The target was GlpE from Usitatibacter, a thiosulfate sulfurtransferase, and the sequence used may represent a single domain of the protein.

Target sequence: MANAPVVREIPATELKAMFDRGETFELIDVRTRAERSIAEIHGSRLLDQGSYDALTQLDHDTPLVFTCHHGERSRQAAQHFAQLGFENVSNVSDGIDGWSLSVDPGVRRY

Starting binder, a 120-residue nanobody (VHH): QVQLQESGGGLVQAGGSLRLSCAASGSTSSIIVMGWYRQAPGKEREFVAGIDSDGNTYYADSVKGRFTISRDNDTVYLQMNSLKPEDTAVYYCAAEASLGSGPVDNRFYWGQGTQVTVSS

The predicted pose of the binder on its target:
Amino acid sequence: MANAPVVREIPATELKAMFDRGETFELIDVRTRAERSIAEIHGSRLLDQGSYDALTQLDHDTPLVFTCHHGERSRQAAQHFAQLGFENVSNVSDGIDGWSLSVDPGVRRY
Amino acid sequence: QVQLQESGGGLVQAGGSLRLSCAASGSTSSIIVMGWYRQAPGKEREFVAGIDSDGNTYYADSVKGRFTISRDNDTVYLQMNSLKPEDTAVYYCAAEASLGSGPVDNRFYWGQGTQVTVSS
Repeated sequence: MANAPVVREIPATELKAMFDRGETFELIDVRTRAERSIAEIHGSRLLDQGSYDALTQLDHDTPLVFTCHHGERSRQAAQHFAQLGFENVSNVSDGIDGWSLSVDPGVRRY
Repeated sequence: QVQLQESGGGLVQAGGSLRLSCAASGSTSSIIVMGWYRQAPGKEREFVAGIDSDGNTYYADSVKGRFTISRDNDTVYLQMNSLKPEDTAVYYCAAEASLGSGPVDNRFYWGQGTQVTVSS
């Protein structure tokens, strides 16, 4: 039996708490470039070919946090990295929309 | 591969309107977003508007309420109303396409650009 990869589901408020505690992690935005042009979470990096290559070379105990608009696309990306062997993988379950609503109203909703 | 062909640019007086078109060809079923970027002389290329395969639309704040993006099959239109001299730029059609099975197999394609000039 293969072990199921585990992705933690966290709300945007927990992401804020992680920042406030000074935790070290990679915050990865899996949205389209069009969406990122509207708004972004400060400290996030877009998942593209270059950032993917860089991320897959990190030690597998590196904390990774994935986000998208509402949490669906980012869950799939998070599962992909967990299957690659990353041991500390989280998904922001309410995405940048939840971030705008509960953390930073200066981040534009769409 | 995706190829993009823009049309509809030109010279117009401030307050006027133009309609840009962008026809996509090639592997068009893989396109997840089509849209428009613009580049004024001496400035970086900036996002203008986009439409995804679900019909959601996205607009830069500087054009919201004046520009409307729409899609008919593989052709995307940008209706530009209440044009200002600040809208003068080369307008580029762009497409994001998902061409693989991984989270990073998106490709980004550009058209050749069409000049829009708004005289005061």

The site comprised target residues R33, A34, E35, S37, I38, Q49, Y52, H80 and F81 in helices, and T32, L47, D48, R108 and Y110 in loops. The starting nanobody approached it with all three CDR loops and part of its framework. Residues are numbered sequentially along each chain, not by an antibody scheme.

All structures and binding outcomes were computed from models of the complex, and none was measured. Each design was made from, and compared with, the parent sequence, meaning the best sequence up to that point.

## Design 1: Y59D

Carrying Y59D, the binder was predicted to bind like the parent sequence. In CDR2, Y59 had formed a backbone hydrogen bond with target R108. Aspartate kept this bond and added a salt bridge to the same arginine. Elsewhere, binder F47, D61 and V104 stopped packing against target I38, R108 and D48, respectively, which may have offset the new charge pair. The swap was not kept.

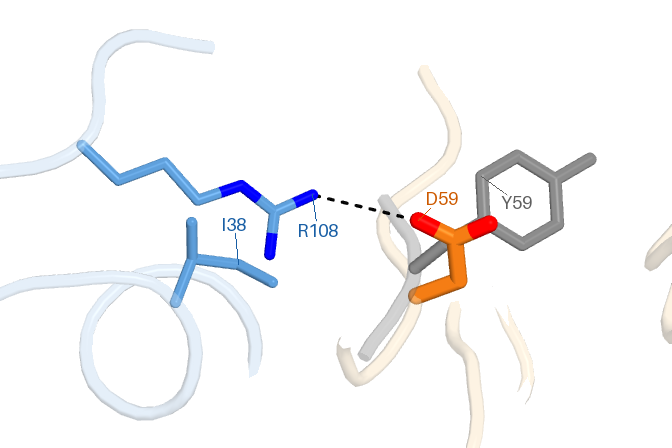
Y59D near target I38 and R108, with the old side chain in gray, the new one in orange and target residues in blue. In every panel, a dashed line is a polar contact in that particular model; the description keeps to bonds found in a majority of the models.

## Design 2: V33L

With V33L, the predicted interaction was far weaker than that of the parent sequence. V33, in CDR1, had rested against target T32, whereas the leucine variant could not be placed reliably on the target. Leucine is similarly hydrophobic but longer and branched farther from the backbone, so the position may have required the compact shape of valine. V33 was retained.

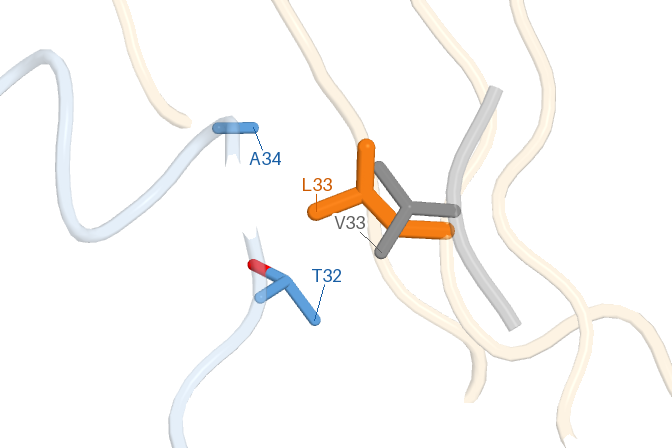
V33L with target T32 and A34.

## Design 3: V33T

The V33T variant was predicted to bind far worse. Threonine closely resembles valine in shape but replaces a methyl group with a hydroxyl. Even so, the contact with target T32 gave way to an uncertain binding mode. Together with the leucine result, this suggested that both shape and nonpolar character mattered here, and the parent sequence stood.

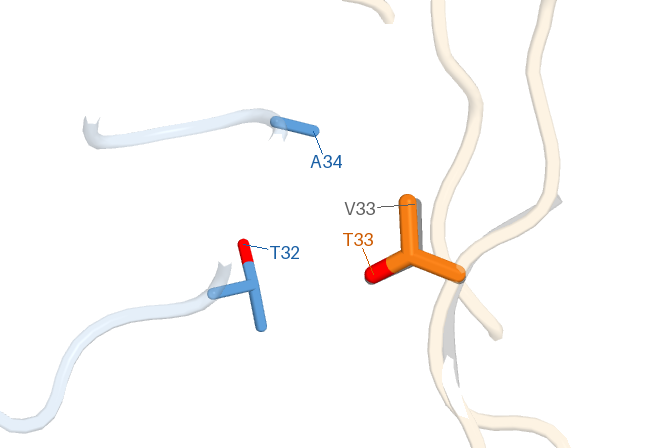
V33T beside target T32 and A34.

## Design 4: E96D

Carrying E96D, the binder was expected to bind far worse than the parent sequence. E96, in CDR3, had packed against target T32 and R33 and hydrogen-bonded to the backbone of R33 and A34. No dependable complex emerged with aspartate. The charge was unchanged, but a side chain shorter by one methylene probably could not reach those backbone groups. The swap was discarded.

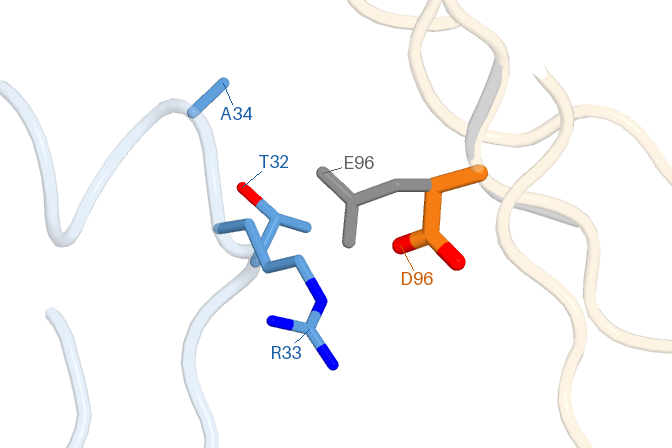
E96D superimposed on the parent pose, with target T32, R33 and A34.

## Design 5: Y59N

With Y59N, the computed interaction matched that of the parent sequence. Asparagine preserved the CDR2 backbone hydrogen bond to target R108, while binder F47 and D61 lost their packing against target I38 and R108, respectively. As with aspartate, removing the aromatic ring had little net effect, consistent with a contact made through the backbone. Y59 stayed in place.

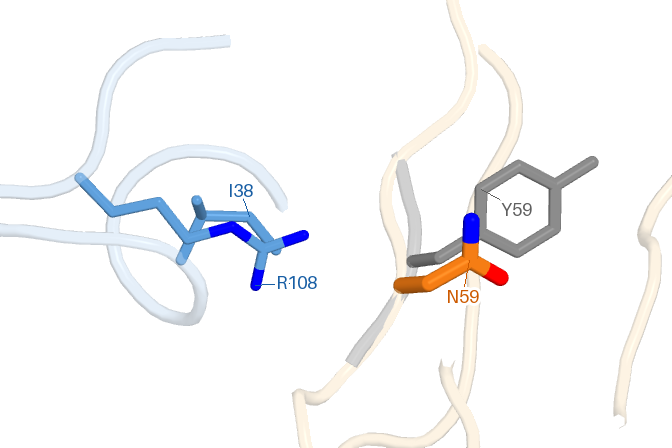
Y59N near target I38 and R108.

## Design 6: Y58M

The Y58M variant was predicted to bind the target far worse. Y58, in CDR2, had lain against target E35, I38 and Y110, and the methionine variant adopted no well-defined position on the target. Methionine is hydrophobic, but its narrow, flexible chain probably could not replace a broad ring spanning these residues. The swap was not carried forward.

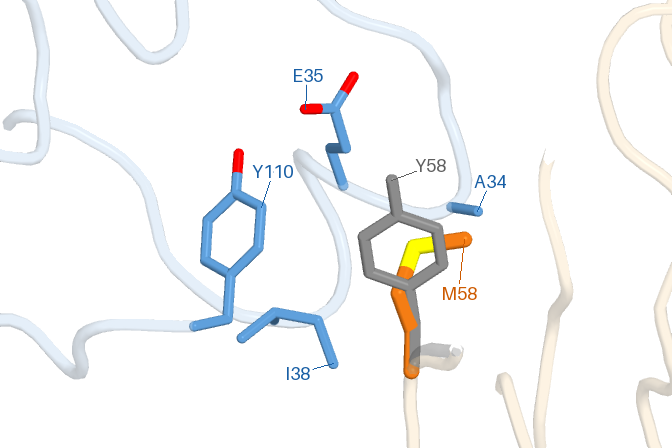
Y58M overlaid on the parent pose, with target A34, E35, I38 and Y110.

## Design 7: Y59R

Carrying Y59R, the binder was modelled as binding about as well as the parent sequence. The backbone hydrogen bond to target R108 again survived, although binder V104 lost contact with target D48. Negative, neutral and positive replacements had now given similar predictions, suggesting that the side chain at position 59 contributed little. The parent sequence was unchanged.

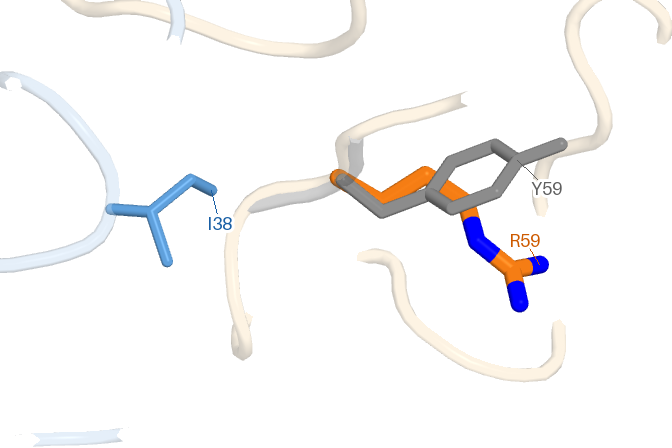
Y59R with target I38.

## Design 8: E96Y

With E96Y, the predicted interaction was much weaker than that of the parent sequence. Glutamate had fitted against target T32 and R33 while bonding to the backbone of R33 and A34, but the tyrosine variant yielded no trustworthy arrangement. A bulky ring tipped with a hydroxyl was presumably a poor substitute for a carboxylate so close to the target's main chain. E96 was retained.

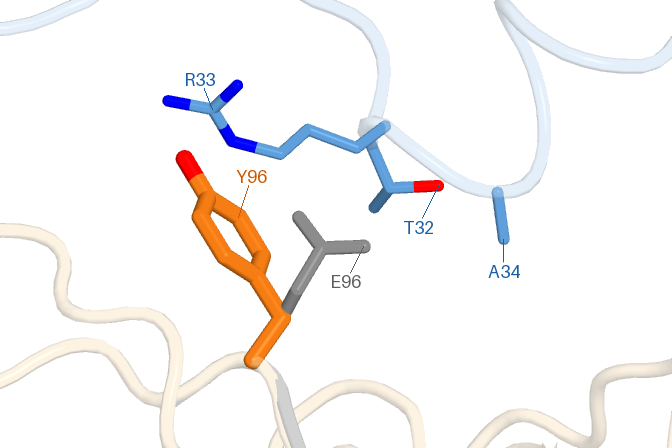
E96Y superimposed on the parent pose, with target T32, R33 and A34.

## Design 9: E96S

The E96S variant was also predicted to bind far worse, and its placement on the target was unresolved. Serine can form hydrogen bonds, but it is uncharged and probably too short to reach the backbone of target R33 and A34. Its small size indicated that excess bulk could not be the only problem for replacements at this position. The swap was dropped.

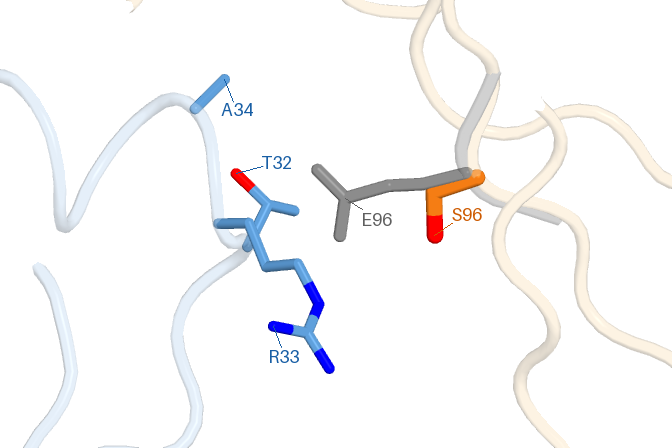
E96S overlaid on the parent pose, with target T32, R33 and A34.

## Design 10: V104S

Carrying V104S, the binder was predicted to bind better than the parent sequence. V104, in CDR3, had packed against target L47, D48 and Y52, whereas serine touched only Y52. The contacts alone did not explain the gain. A small polar side chain may have been easier to accommodate near the acidic D48, or may have let the loop settle differently. V104S became part of the parent sequence.

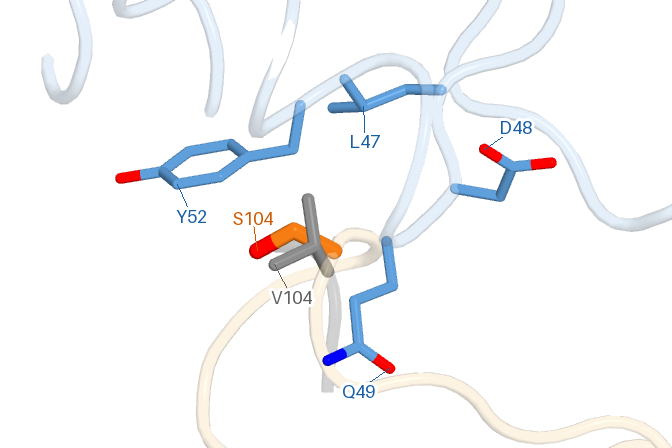
V104S with target L47, D48, Q49 and Y52.

## Design 11: Y58K

With Y58K, the computed interaction was far weaker than that of the new parent sequence. The packing of this CDR2 tyrosine against target E35, I38 and Y110 was replaced by an ill-defined complex. Lysine could in principle have paired with E35, but like methionine it lacks a flat aromatic surface. Both results pointed to a need for the ring, and Y58 was kept.

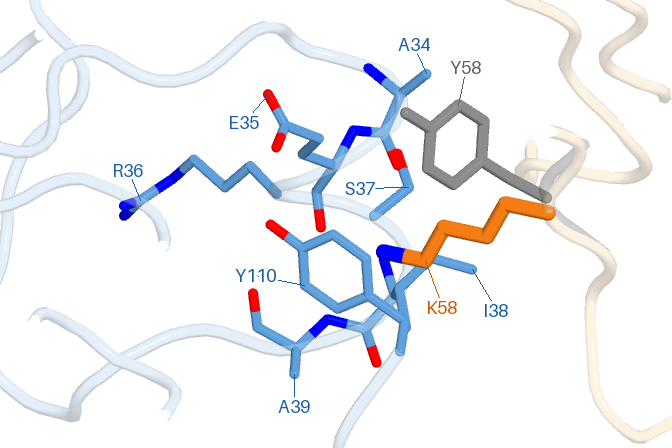
Y58K superimposed on the parent pose, with nearby target residues including E35, I38 and Y110.

## Design 12: I32R

The I32R variant was predicted to bind about the same as the parent sequence. I32, in CDR1, had only grazed target T32, and arginine made no persistent contact with the target. Binder P103 picked up packing against target Y52 without an evident net benefit. Tolerance of so different a side chain suggested that position 32 lay at the edge of the interface, unlike the adjacent V33. The swap was not adopted.

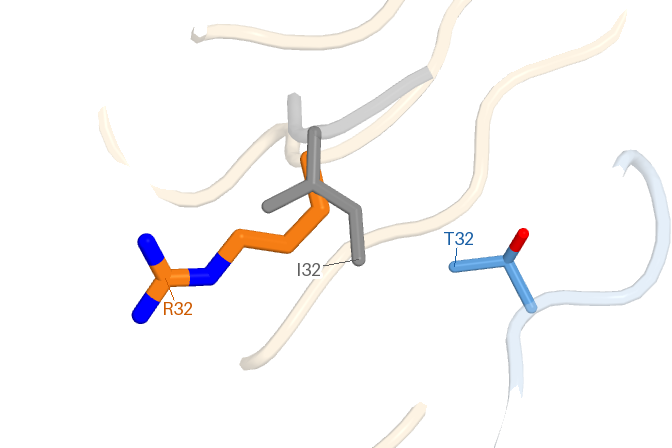
I32R near target T32.

## Design 13: R107Y

Carrying R107Y, the binder was expected to bind like the parent sequence. R107, in CDR3, had hydrogen-bonded to target Q49. Tyrosine also formed such a bond and additionally packed against the glutamine. A neutral amide needs no charged partner, which may explain why either residue served, but the added packing brought no clear advantage. R107 remained.

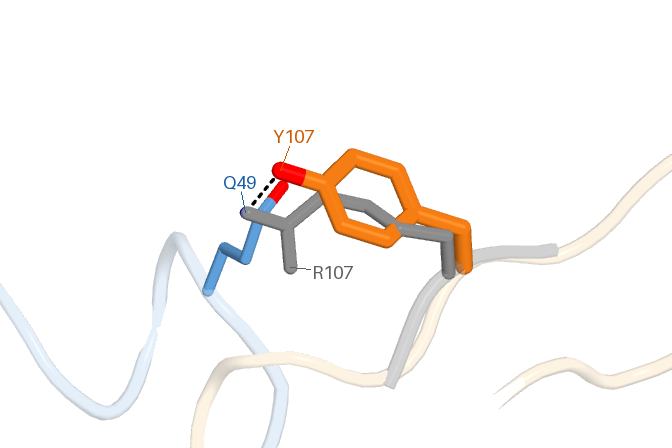
R107Y with target Q49.

## Design 14: V33T

With V33T, now introduced alongside V104S, the predicted interaction was far weaker than that of the parent sequence. Valine had still been packing against target T32, and threonine again left the binding mode uncertain. The altered CDR3 thus did not appear to relax the preference for a compact nonpolar residue in CDR1. The swap was again discarded.

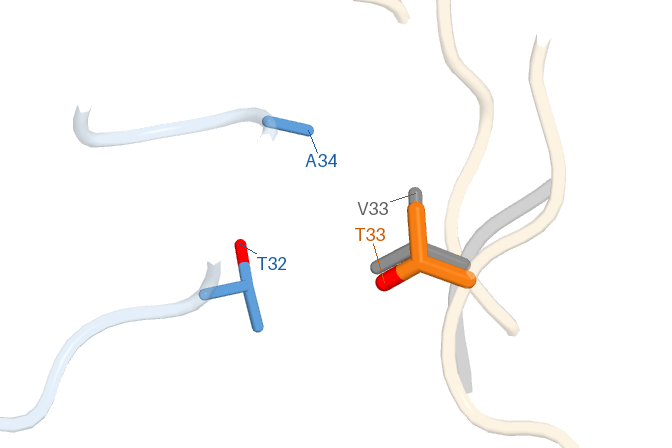
V33T in the V104S background, with target T32 and A34.

## Design 15: F108G

The F108G variant was predicted to bind far worse. Binder F108, in CDR3, had packed against target R33, and glycine maintained no contact with the target. Binder E96 regained a hydrogen bond to the backbone of target A34, absent from the current parent sequence, but this did not compensate. Aromatic rings pack well against arginine, so losing that surface was a likely cause, perhaps compounded by greater loop flexibility. F108 was retained.

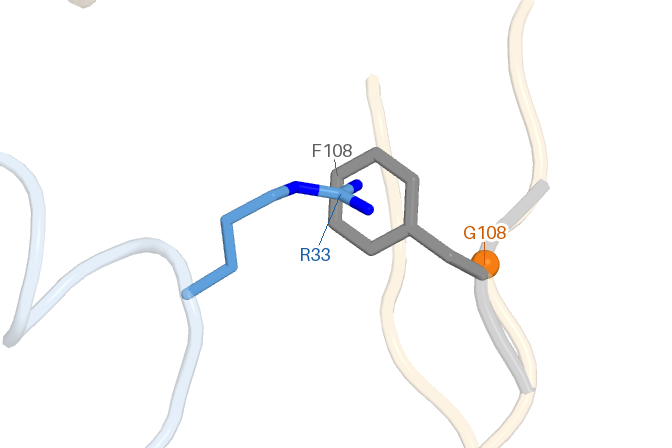
F108G with target R33.

## Design 16: E96F

Carrying E96F, the binder was predicted to bind far worse than the parent sequence. Glutamate had packed against target T32 and R33 and bonded to the R33 backbone, whereas no credible complex was obtained with phenylalanine, whose ring cannot form that bond. The shorter acid, the small alcohol and both aromatic residues had all fared poorly, suggesting that glutamate's reach and carboxylate were needed together. The parent sequence stood.

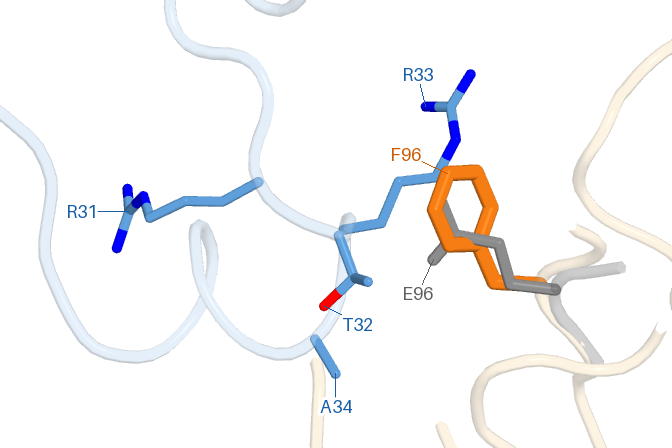
E96F overlaid on the parent pose, with target R31, T32, R33 and A34.

## Design 17: F108D

With F108D, the modelled interaction was weaker than that of the parent sequence. Like phenylalanine, aspartate packed against target R33, and it also formed a salt bridge. The predicted loss was less severe than with glycine, so contact with R33 seemed valuable, but a charge pair apparently could not replace the broad aromatic surface. The cost of stripping water from the carboxylate may have contributed. The swap was not kept.

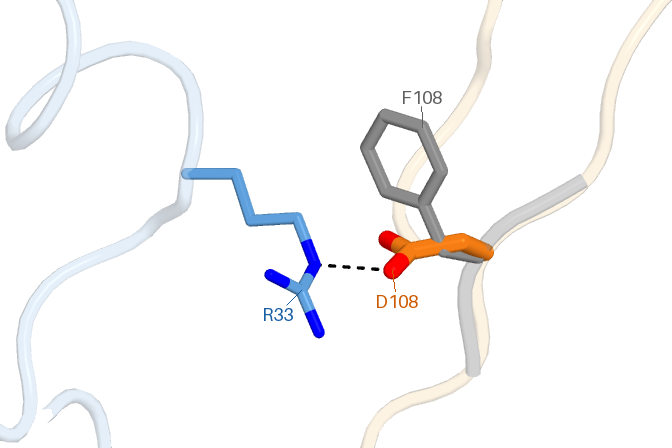
F108D with target R33.

## Design 18: N106Y

The N106Y variant was predicted to bind the target better. N106, in CDR3, had made no lasting contact, whereas the larger tyrosine reached target D48 and packed against it. In addition, binder E96 recovered its hydrogen bond to the backbone of target A34, P103 packed against target Y52, and R107 packed against target Q49. The ring may therefore have both extended the interface and steadied the loop. The swap was kept.

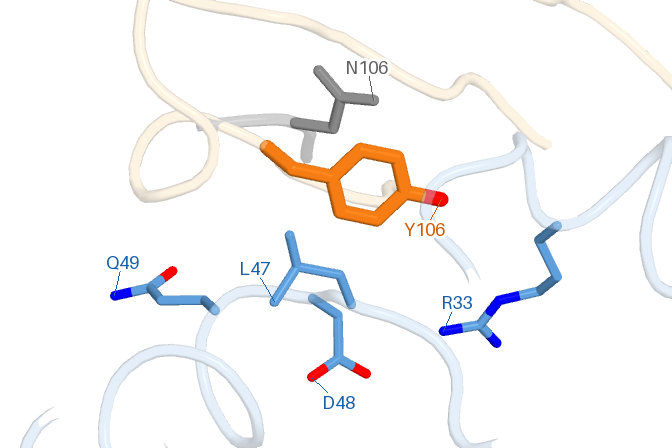
N106Y with target R33, L47, D48 and Q49.

## Final design

The best design overall carried V104S/N106Y, both in CDR3. It was predicted to bind far better than the starting nanobody, although confidence in its modelled interface was only moderate.

Final sequence: QVQLQESGGGLVQAGGSLRLSCAASGSTSSIIVMGWYRQAPGKEREFVAGIDSDGNTYYADSVKGRFTISRDNDTVYLQMNSLKPEDTAVYYCAAEASLGSGPSDYRFYWGQGTQVTVSS

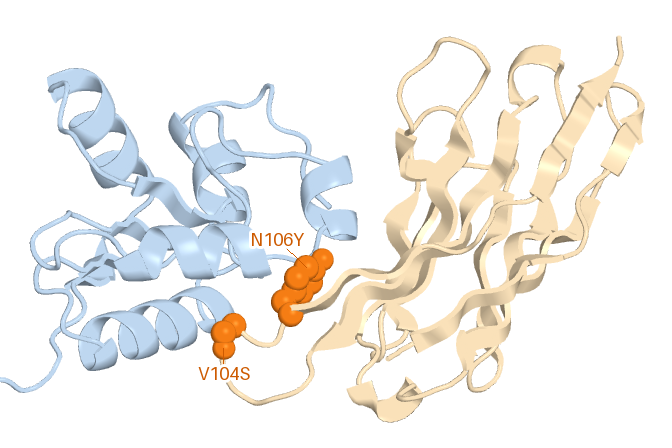
The final complex, with the target in pale blue, the binder in pale orange and the side chains that differ from the start as orange spheres.

## What the target favored

The predictions favored an interface anchored on the target's T32 to I38 stretch. It called for a compact nonpolar valine at binder position 33 against T32, a glutamate at 96 reaching the backbone of R33 and A34, an aromatic ring at 108 against R33, and a tyrosine at 58 across E35, I38 and Y110. Framework F47 packed against target A34 and S37, and D61 paired with target R108, but neither was varied.

Predicted gains came from CDR3 facing target L47, D48, Q49 and Y52, with a small polar serine at 104 and, in that background, a tyrosine at 106. Binder positions 32, 59 and 107 tolerated the swaps tried without benefiting from them.

The models argued against replacing V33, Y58, E96 or F108, even with close relatives such as threonine for valine or aspartate for glutamate. They also gave no support to trading an aromatic ring for a salt bridge, which brought no predicted gain at position 59 and weakened predicted binding at binder position 108.